# Mutations in a minibinder designed against ClpS

The target is the ATP-dependent Clp protease adapter protein ClpS from Actinomycetes.

Target sequence: MVVASAPAKPGSVGQQESASRDATASPWVTIVWDDPVNLMTYVTYVFQKLFGYSEPHATKLMLQVHNEGRAVVSAGSREAMEVDVSKLHAAGLWATMQQDR

Starting binder sequence: QSFYDHFLRFYPGDYSEEELRAIRMFSEFVEMLRKGDGSPEEVLAFYEEVKRELGKYPDDWAETLRANLDLLYRRALQ

Co-folded model of the target and the binder:
Amino acid sequence: MVVASAPAKPGSVGQQESASRDATASPWVTIVWDDPVNLMTYVTYVFQKLFGYSEPHATKLMLQVHNEGRAVVSAGSREAMEVDVSKLHAAGLWATMQQDR
Amino acid sequence: QSFYDHFLRFYPGDYSEEELRAIRMFSEFVEMLRKGDGSPEEVLAFYEEVKRELGKYPDDWAETLRANLDLLYRRALQ
Repeated sequence: MVVASAPAKPGSVGQQESASRDATASPWVTIVWDDPVNLMTYVTYVFQKLFGYSEPHATKLMLQVHNEGRAVVSAGSREAMEVDVSKLHAAGLWATMQQDR
Repeated sequence: QSFYDHFLRFYPGDYSEEELRAIRMFSEFVEMLRKGDGSPEEVLAFYEEVKRELGKYPDDWAETLRANLDLLYRRALQ
């Protein structure tokens, strides 16, 4: 299920998804929200582990979560963002997704 | 709540009062889950109520919230 929804993970979808609407649709984004349960260092670690981000980049995103209440942490297809949200939820972070305008 | 404000900031539109109410209901469901409030039965009932309310709208914003609703409810079952 989660694995099945990750057809967009292999890079920029070199595999054909065929829908003509894919090229015209805005990408989706994953948003992580501030949550008092999670320590700042833990949030930074999760961003590095799940997304492969450098420590400075993960720290910048974590500071956005802490200071602004939320941050956009990844972008891609709807299916890829569903996977990202599920991974963040499994890591104990609170996350949603939406289409980027 | 905070999701409500976030959604309107990053997904602006000319929402009717009825649509804003639906977005607010979603935000309340998020808050219920974050606090751990409600029995499993109450969580399910509110999930279904929010899903029904969002189902009234064919728009992309509502589809977005429905997708998130399902993901959040699935998390709540763990």

All structures and outcomes described here are computed predictions, and none has been verified by measurement.

Trial 1. All told, the Q1E/R34K variant is predicted to bind the target much more strongly than the starting design. At the binder's N-terminus, Gln1 has no lasting contact, whereas Glu1 grazes target Trp33 and Arg70, whose positive charge may suit it. In helix 2, Lys34 does what Arg34 did, hydrogen bonding to the backbone of target Asp34 and resting against Trp94. Binder Arg75 also gains a hydrogen bond to the backbone of target Gly92. Neither mutation can be credited alone, and both are carried forward as the current lead.

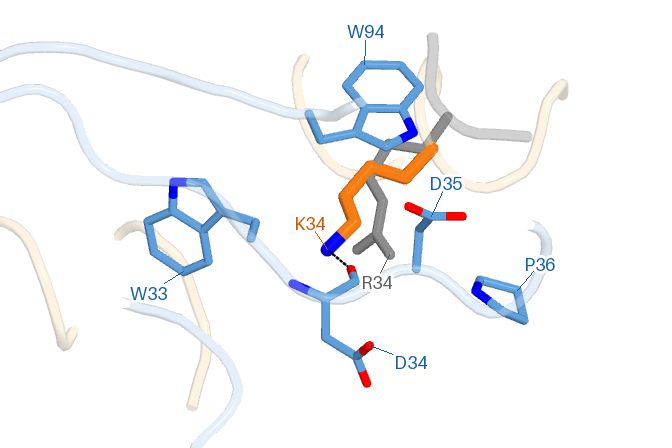
R34K with target Trp33, Asp34, Pro36 and Trp94, showing the old side chain in gray, the new one in orange and target residues in blue. Only one of the repeated predictions is pictured each time, with dashes for its possible hydrogen bonds; some don't hold up in repeat predictions, and the text doesn't count them.

Trial 2. Relative to the current lead, A67I/N68D makes the design a much poorer predicted binder. In helix 4 of the lead, Ala67 just brushes target Arg78, while Asn68 lies against target Thr96 and Met97 and hydrogen bonds to the Met97 backbone. The variant cannot be placed reliably on the target. Aspartate adds a charge and lacks asparagine's hydrogen bond donor, a plausible cause, although this trial does not separate the mutations.

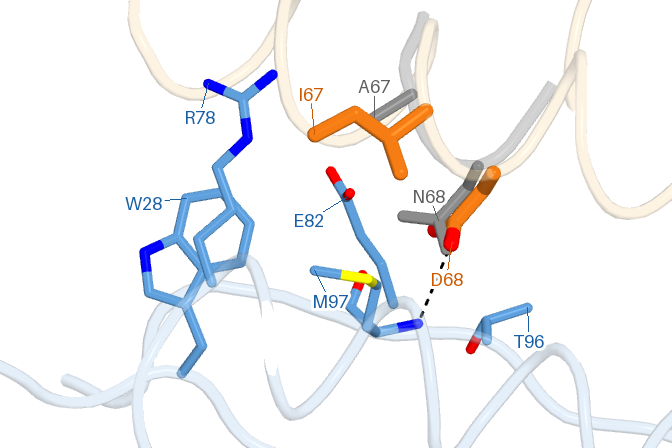
A67I/N68D with target Trp28, Arg78, Thr96 and Met97.

Trial 3. If you make H6M in this binder, predicted binding goes down sharply. In helix 1, His6 sits against target Ile31, Trp33 and Arg70 and hydrogen bonds to Arg70. Met6 keeps those neighbors without the bond. Elsewhere, binder Tyr11 meets target Gln98, and binder Lys34 loses its bond to target Asp34. A flexible chain may fit this site less well than a flat aromatic ring. His6 stays.

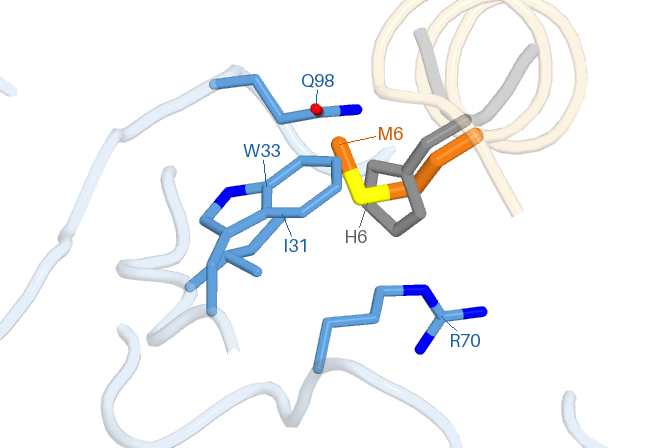
H6M among target Ile31, Trp33, Arg70 and Gln98.

Trial 4. Against this target, the Q78A variant is computed to be a worse binder than the current lead. The binder's C-terminal Gln78 hydrogen bonds to the backbone of target His89, whereas Ala78 makes no persistent contact. A methyl side chain cannot supply that bond, which probably explains the loss, and Gln78 is retained.

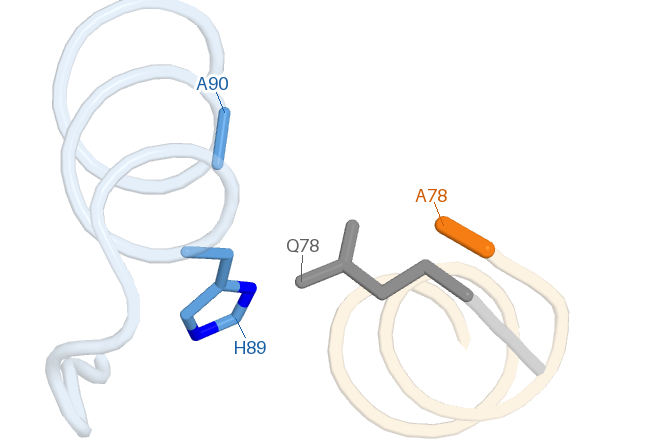
Q78A beside target His89 and Ala90.

Trial 5. Overall, the N68V/R75M variant is expected to bind far more weakly than the current lead. In helix 4, Arg75 lies along target His89 and Trp94 and hydrogen bonds to the backbones of Gly92 and Leu93. Nonpolar replacements can reproduce neither these bonds nor the one from binder Asn68 to target Met97, and no dependable binding arrangement emerges. Either loss could be responsible, and the pair is dropped.

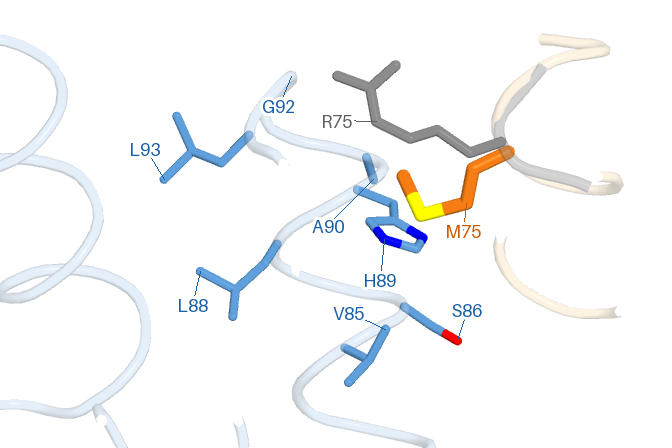
R75M, laid onto the earlier design's pose, with target His89, Gly92 and Leu93.

Trial 6. Compared with the current lead, L33V/E63H gives a much poorer modelled binder. Leu33 in helix 2 touches target Trp94, and Glu63 in helix 4 forms a salt bridge with target Arg78. Valine has less reach and histidine lacks the negative charge, so either contact might suffer. The variant's position on the target is too uncertain to tell, and the lead is unchanged.

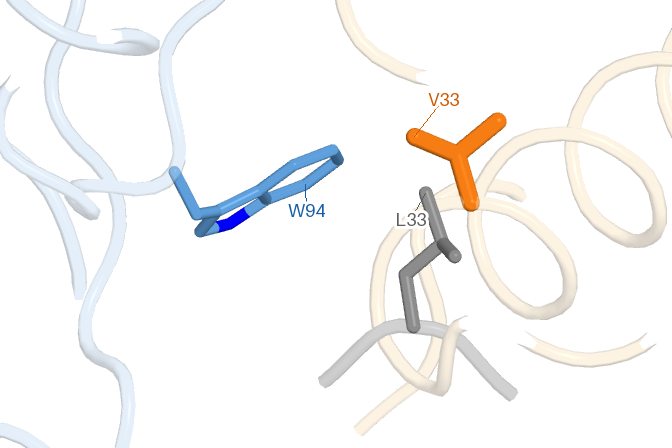
L33V next to target Trp94.

Trial 7. If you make A67I alone, predicted binding goes up. Where binder Ala67 only skims target Arg78, Ile67 nestles against Trp28, Arg78 and Met97, and the binder shifts on the target. The larger hydrophobic side chain appears to fill space that alanine leaves empty. This also points to N68D as the likely liability in trial 2. A67I joins the current lead.

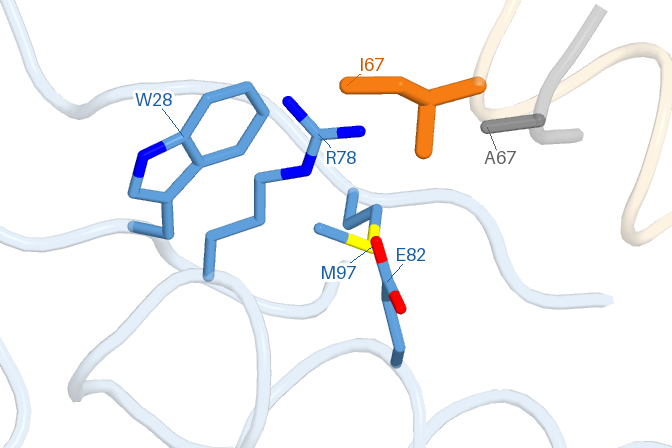
A67I with target Trp28, Arg78, Glu82 and Met97.

Trial 8. The T64F/L71Y variant is predicted to be a far worse binder than the current lead. Along helix 4, Thr64 contacts target Gln98, and Leu71 rests on target Val85 and Met97. With aromatic rings at both positions, the binder finds no convincing placement. Crowding is a reasonable inference, though it cannot be assigned to either ring. Neither mutation is kept.

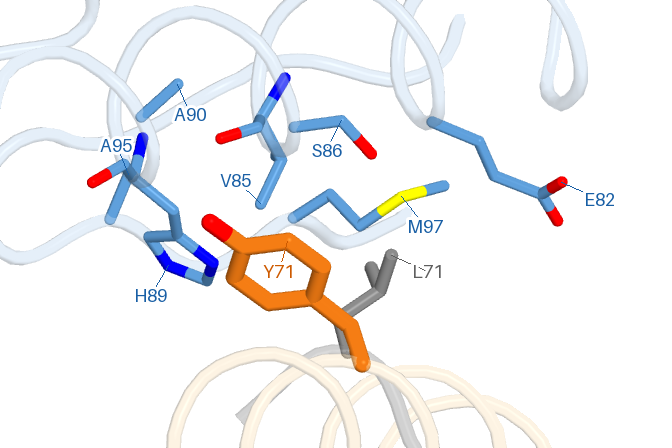
L71Y, superimposed on the earlier design's pose, with target Glu82, Val85, His89 and Met97.

Trial 9. All told, the N68S variant is computed to bind much more weakly than the current lead. Serine is polar, but probably too short to match binder Asn68 in covering target Thr96 and Met97 and reaching the Met97 backbone. No reliable complex results. This single mutation shows that the position matters in its own right, and Asn68 stays.

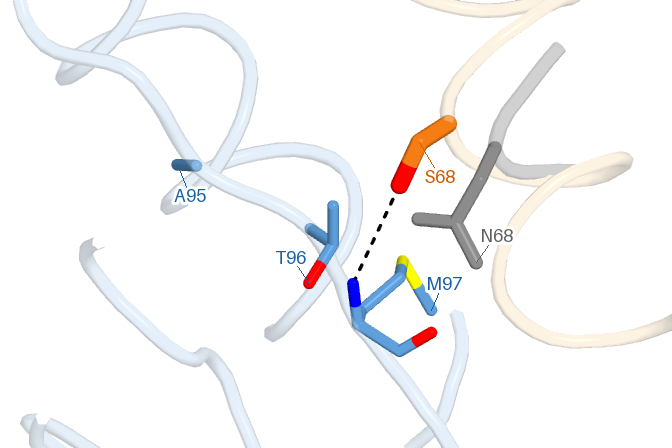
N68S beside target Ala95, Thr96 and Met97.

Trial 10. Relative to the current lead, K34S/L71V makes the design a far poorer predicted binder. Binder Lys34 reaches the target's Asp34 backbone and Trp94, while binder Leu71 covers target Val85 and Met97. Both replacements are shorter and may fall short of these partners, but the variant's placement is too doubtful to confirm this. Both are set aside.

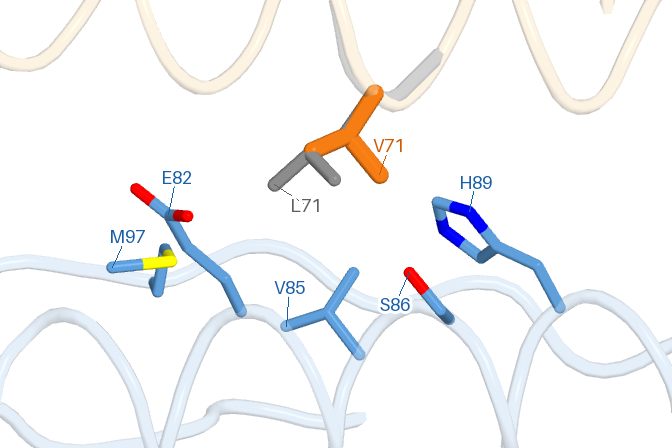
L71V, laid onto the earlier design's pose, with target Glu82, Val85 and Met97.

Trial 11. If you make E63P/L72G, expected binding falls steeply. In the lead, Glu63 pairs with target Arg78, and Leu72 lies against target His89 and Trp94. The variant has no well-defined position on the target. Besides removing these side chains, proline and glycine both tend to destabilize helices, so helix 4 itself may suffer. The current lead stands.

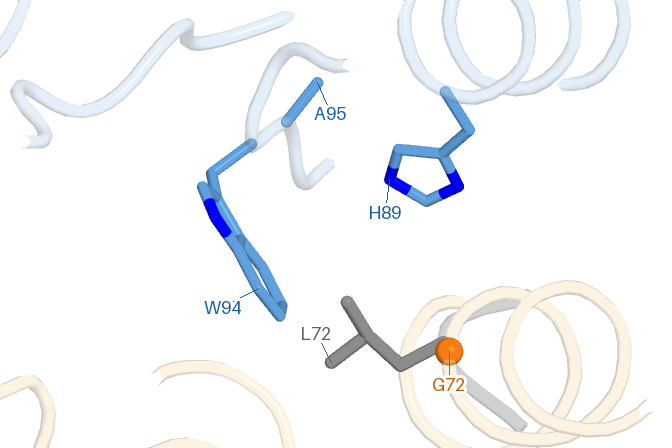
L72G, overlaid on the earlier design's pose, with target His89, Trp94 and Ala95.

Trial 12. Against this target, the R75W variant is modelled as a worse binder than the current lead. Binder Trp75 contacts target His89, Gly92 and Trp94 and bonds to the His89 backbone, but gives up arginine's bonds to the Gly92 and Leu93 backbones. A salt bridge from binder Asp60 to target Arg101 also disappears, as does a possible repulsion between binder Arg9 and target Arg70. The ring seems to compensate only partly, and Arg75 is kept.

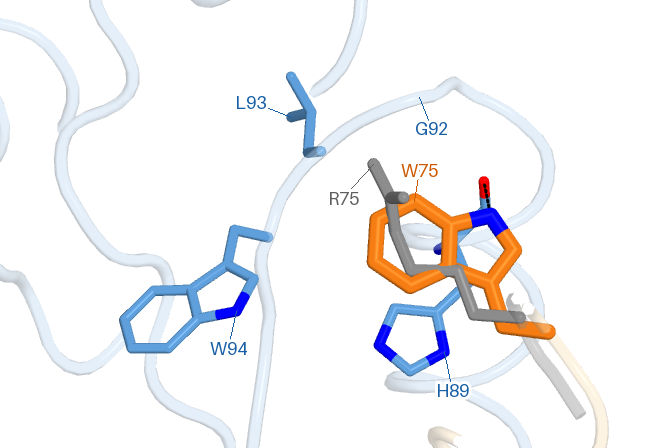
R75W with target His89, Gly92, Leu93 and Trp94.

Trial 13. Taken together, F3H/R75M is predicted to weaken binding. In helix 1, His3 touches target Trp33 just as Phe3 does. Binder Met75 keeps contact with target His89 but loses Trp94 and the backbone bonds to Gly92 and Leu93. Those losses offer the more visible explanation, although the more polar ring at position 3 may contribute. The lead keeps both original residues.

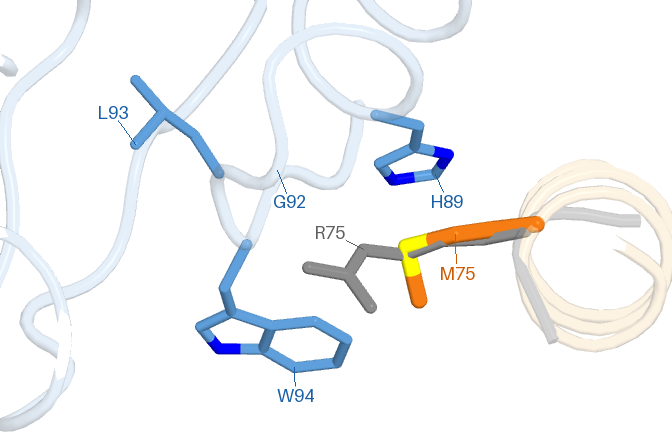
R75M with target His89, Gly92, Leu93 and Trp94.

Trial 14. Compared with the current lead, R74K/R75E yields a much poorer computed binder. Binder position 74 has no sustained target contact with either side chain. Glu75 touches and hydrogen bonds to target Ser86 and His89, abandoning Gly92, Leu93 and Trp94. The binder shifts, so that its Phe3 and Val30 replace Leu33 and Lys34 against target Trp94, and its Leu71 meets target Glu82. These new contacts apparently cannot repay the losses, and the pair is not adopted.

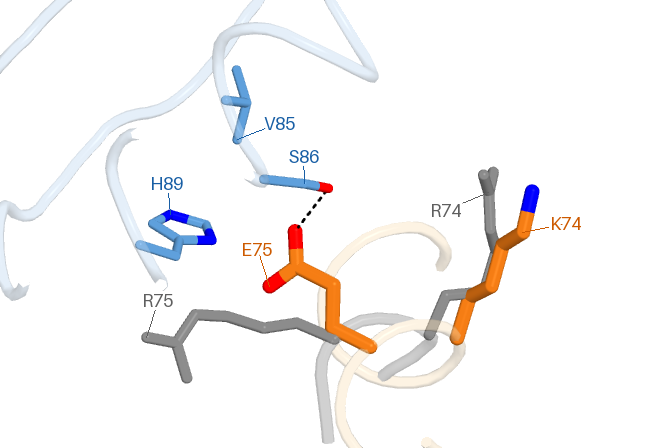
R74K/R75E, with the old binder laid onto the new pose, beside target Val85, Ser86 and His89.

Trial 15. If you make R75E alone, predicted binding goes down sharply. Binder Glu75 retains only a contact with target His89, and the binder again shifts, with the same exchange of partners around target Trp94. This mutation is thus sufficient for a large loss without R74K. Arginine can donate hydrogen bonds to backbone carbonyls, whereas a carboxylate cannot and may be repelled by them. Arg75 remains.

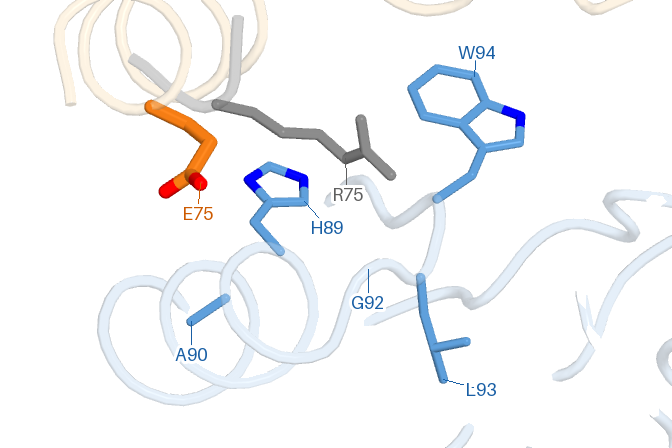
R75E near target His89, Gly92, Leu93 and Trp94.

Trial 16. The V30F variant is predicted to be a better binder than the current lead. Val30 in helix 2 makes no stable target contact, but Phe30 reaches target Trp33, Trp94 and Thr96, probably burying more of this largely aromatic surface. Elsewhere, binder Glu1 gains a salt bridge with target Arg70, His6 a hydrogen bond to target Gln98, and Phe10 a contact with target Asp100. V30F is carried forward.

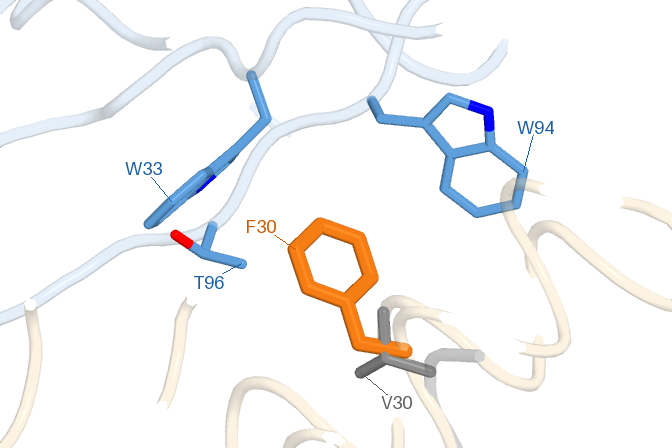
V30F with target Trp33, Trp94 and Thr96.

Trial 17. All told, the H6Y variant is expected to bind about as strongly as the current lead. Binder Tyr6 keeps histidine's contacts with target Trp33 and Arg70 and adds Ile31, while losing the hydrogen bonds to Arg70 and Gln98. Read alongside H6M, this suggests that an aromatic ring matters more here than those bonds. With no clear gain, His6 stays.

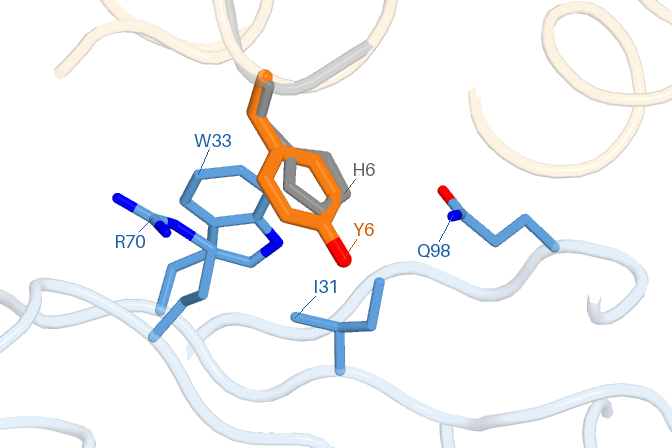
H6Y among target Ile31, Trp33, Arg70 and Gln98.

Trial 18. Relative to the current lead, F3Y/L33V makes a roughly equivalent predicted binder. Binder Tyr3 preserves phenylalanine's contacts with target Trp33 and Thr96, and binder Val33 still reaches target Trp94. Binder Arg75 adds a bond to the backbone of target His89. The tolerance of valine suggests that E63H was the greater problem in trial 6, although the surrounding sequence now differs. Neither mutation is adopted.

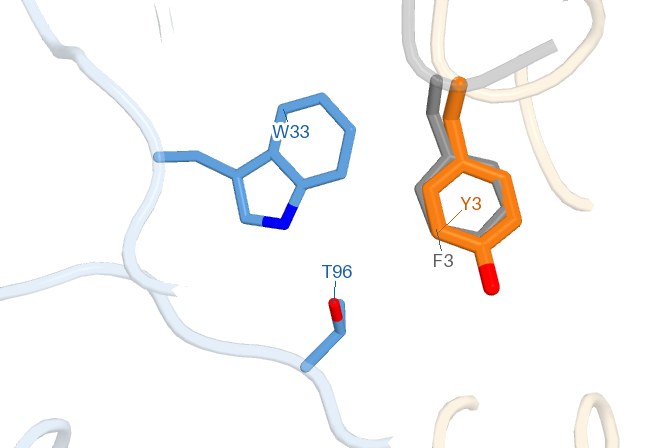
F3Y beside target Trp33 and Thr96.

The best design overall is the lead from trial 16, Q1E/V30F/R34K/A67I. It has a confidently modelled interface and is predicted to bind far better than the starting design.

Final binder sequence: ESFYDHFLRFYPGDYSEEELRAIRMFSEFFEMLKKGDGSPEEVLAFYEEVKRELGKYPDDWAETLRINLDLLYRRALQ

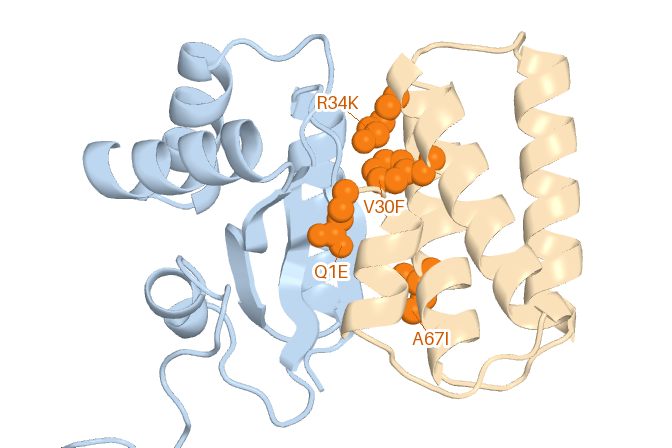
The whole final complex, with the target in pale blue, the binder in pale orange and side chains that differ from the start as orange spheres.

The predictions favor a binder whose helix 4 hydrogen bonds to the target's backbone, through Asn68 to target Met97 and through Arg75 to target Gly92 and Leu93. Around these anchors they favor aliphatic side chains, most clearly isoleucine at 67 against target Trp28, Arg78 and Met97. Binder Leu71, Leu72 and the salt-bridging Glu63 also seem worth preserving, though the evidence comes only from paired mutations.

Over target Trp33 and Trp94, the predictions favor aromatic binder residues: phenylalanine at 30, histidine or tyrosine at 6, and probably phenylalanine or tyrosine at 3. Binder Glu1 and Lys34 are favored as a pair, and Gln78 is preferred to alanine. The changes to avoid are shortening Asn68, replacing Arg75 (especially with glutamate) and exchanging the ring at 6 for methionine. Less certainly, the predictions also disfavor a negative charge at 68, bulky rings at 64 and 71 together, and helix-breaking residues in helix 4.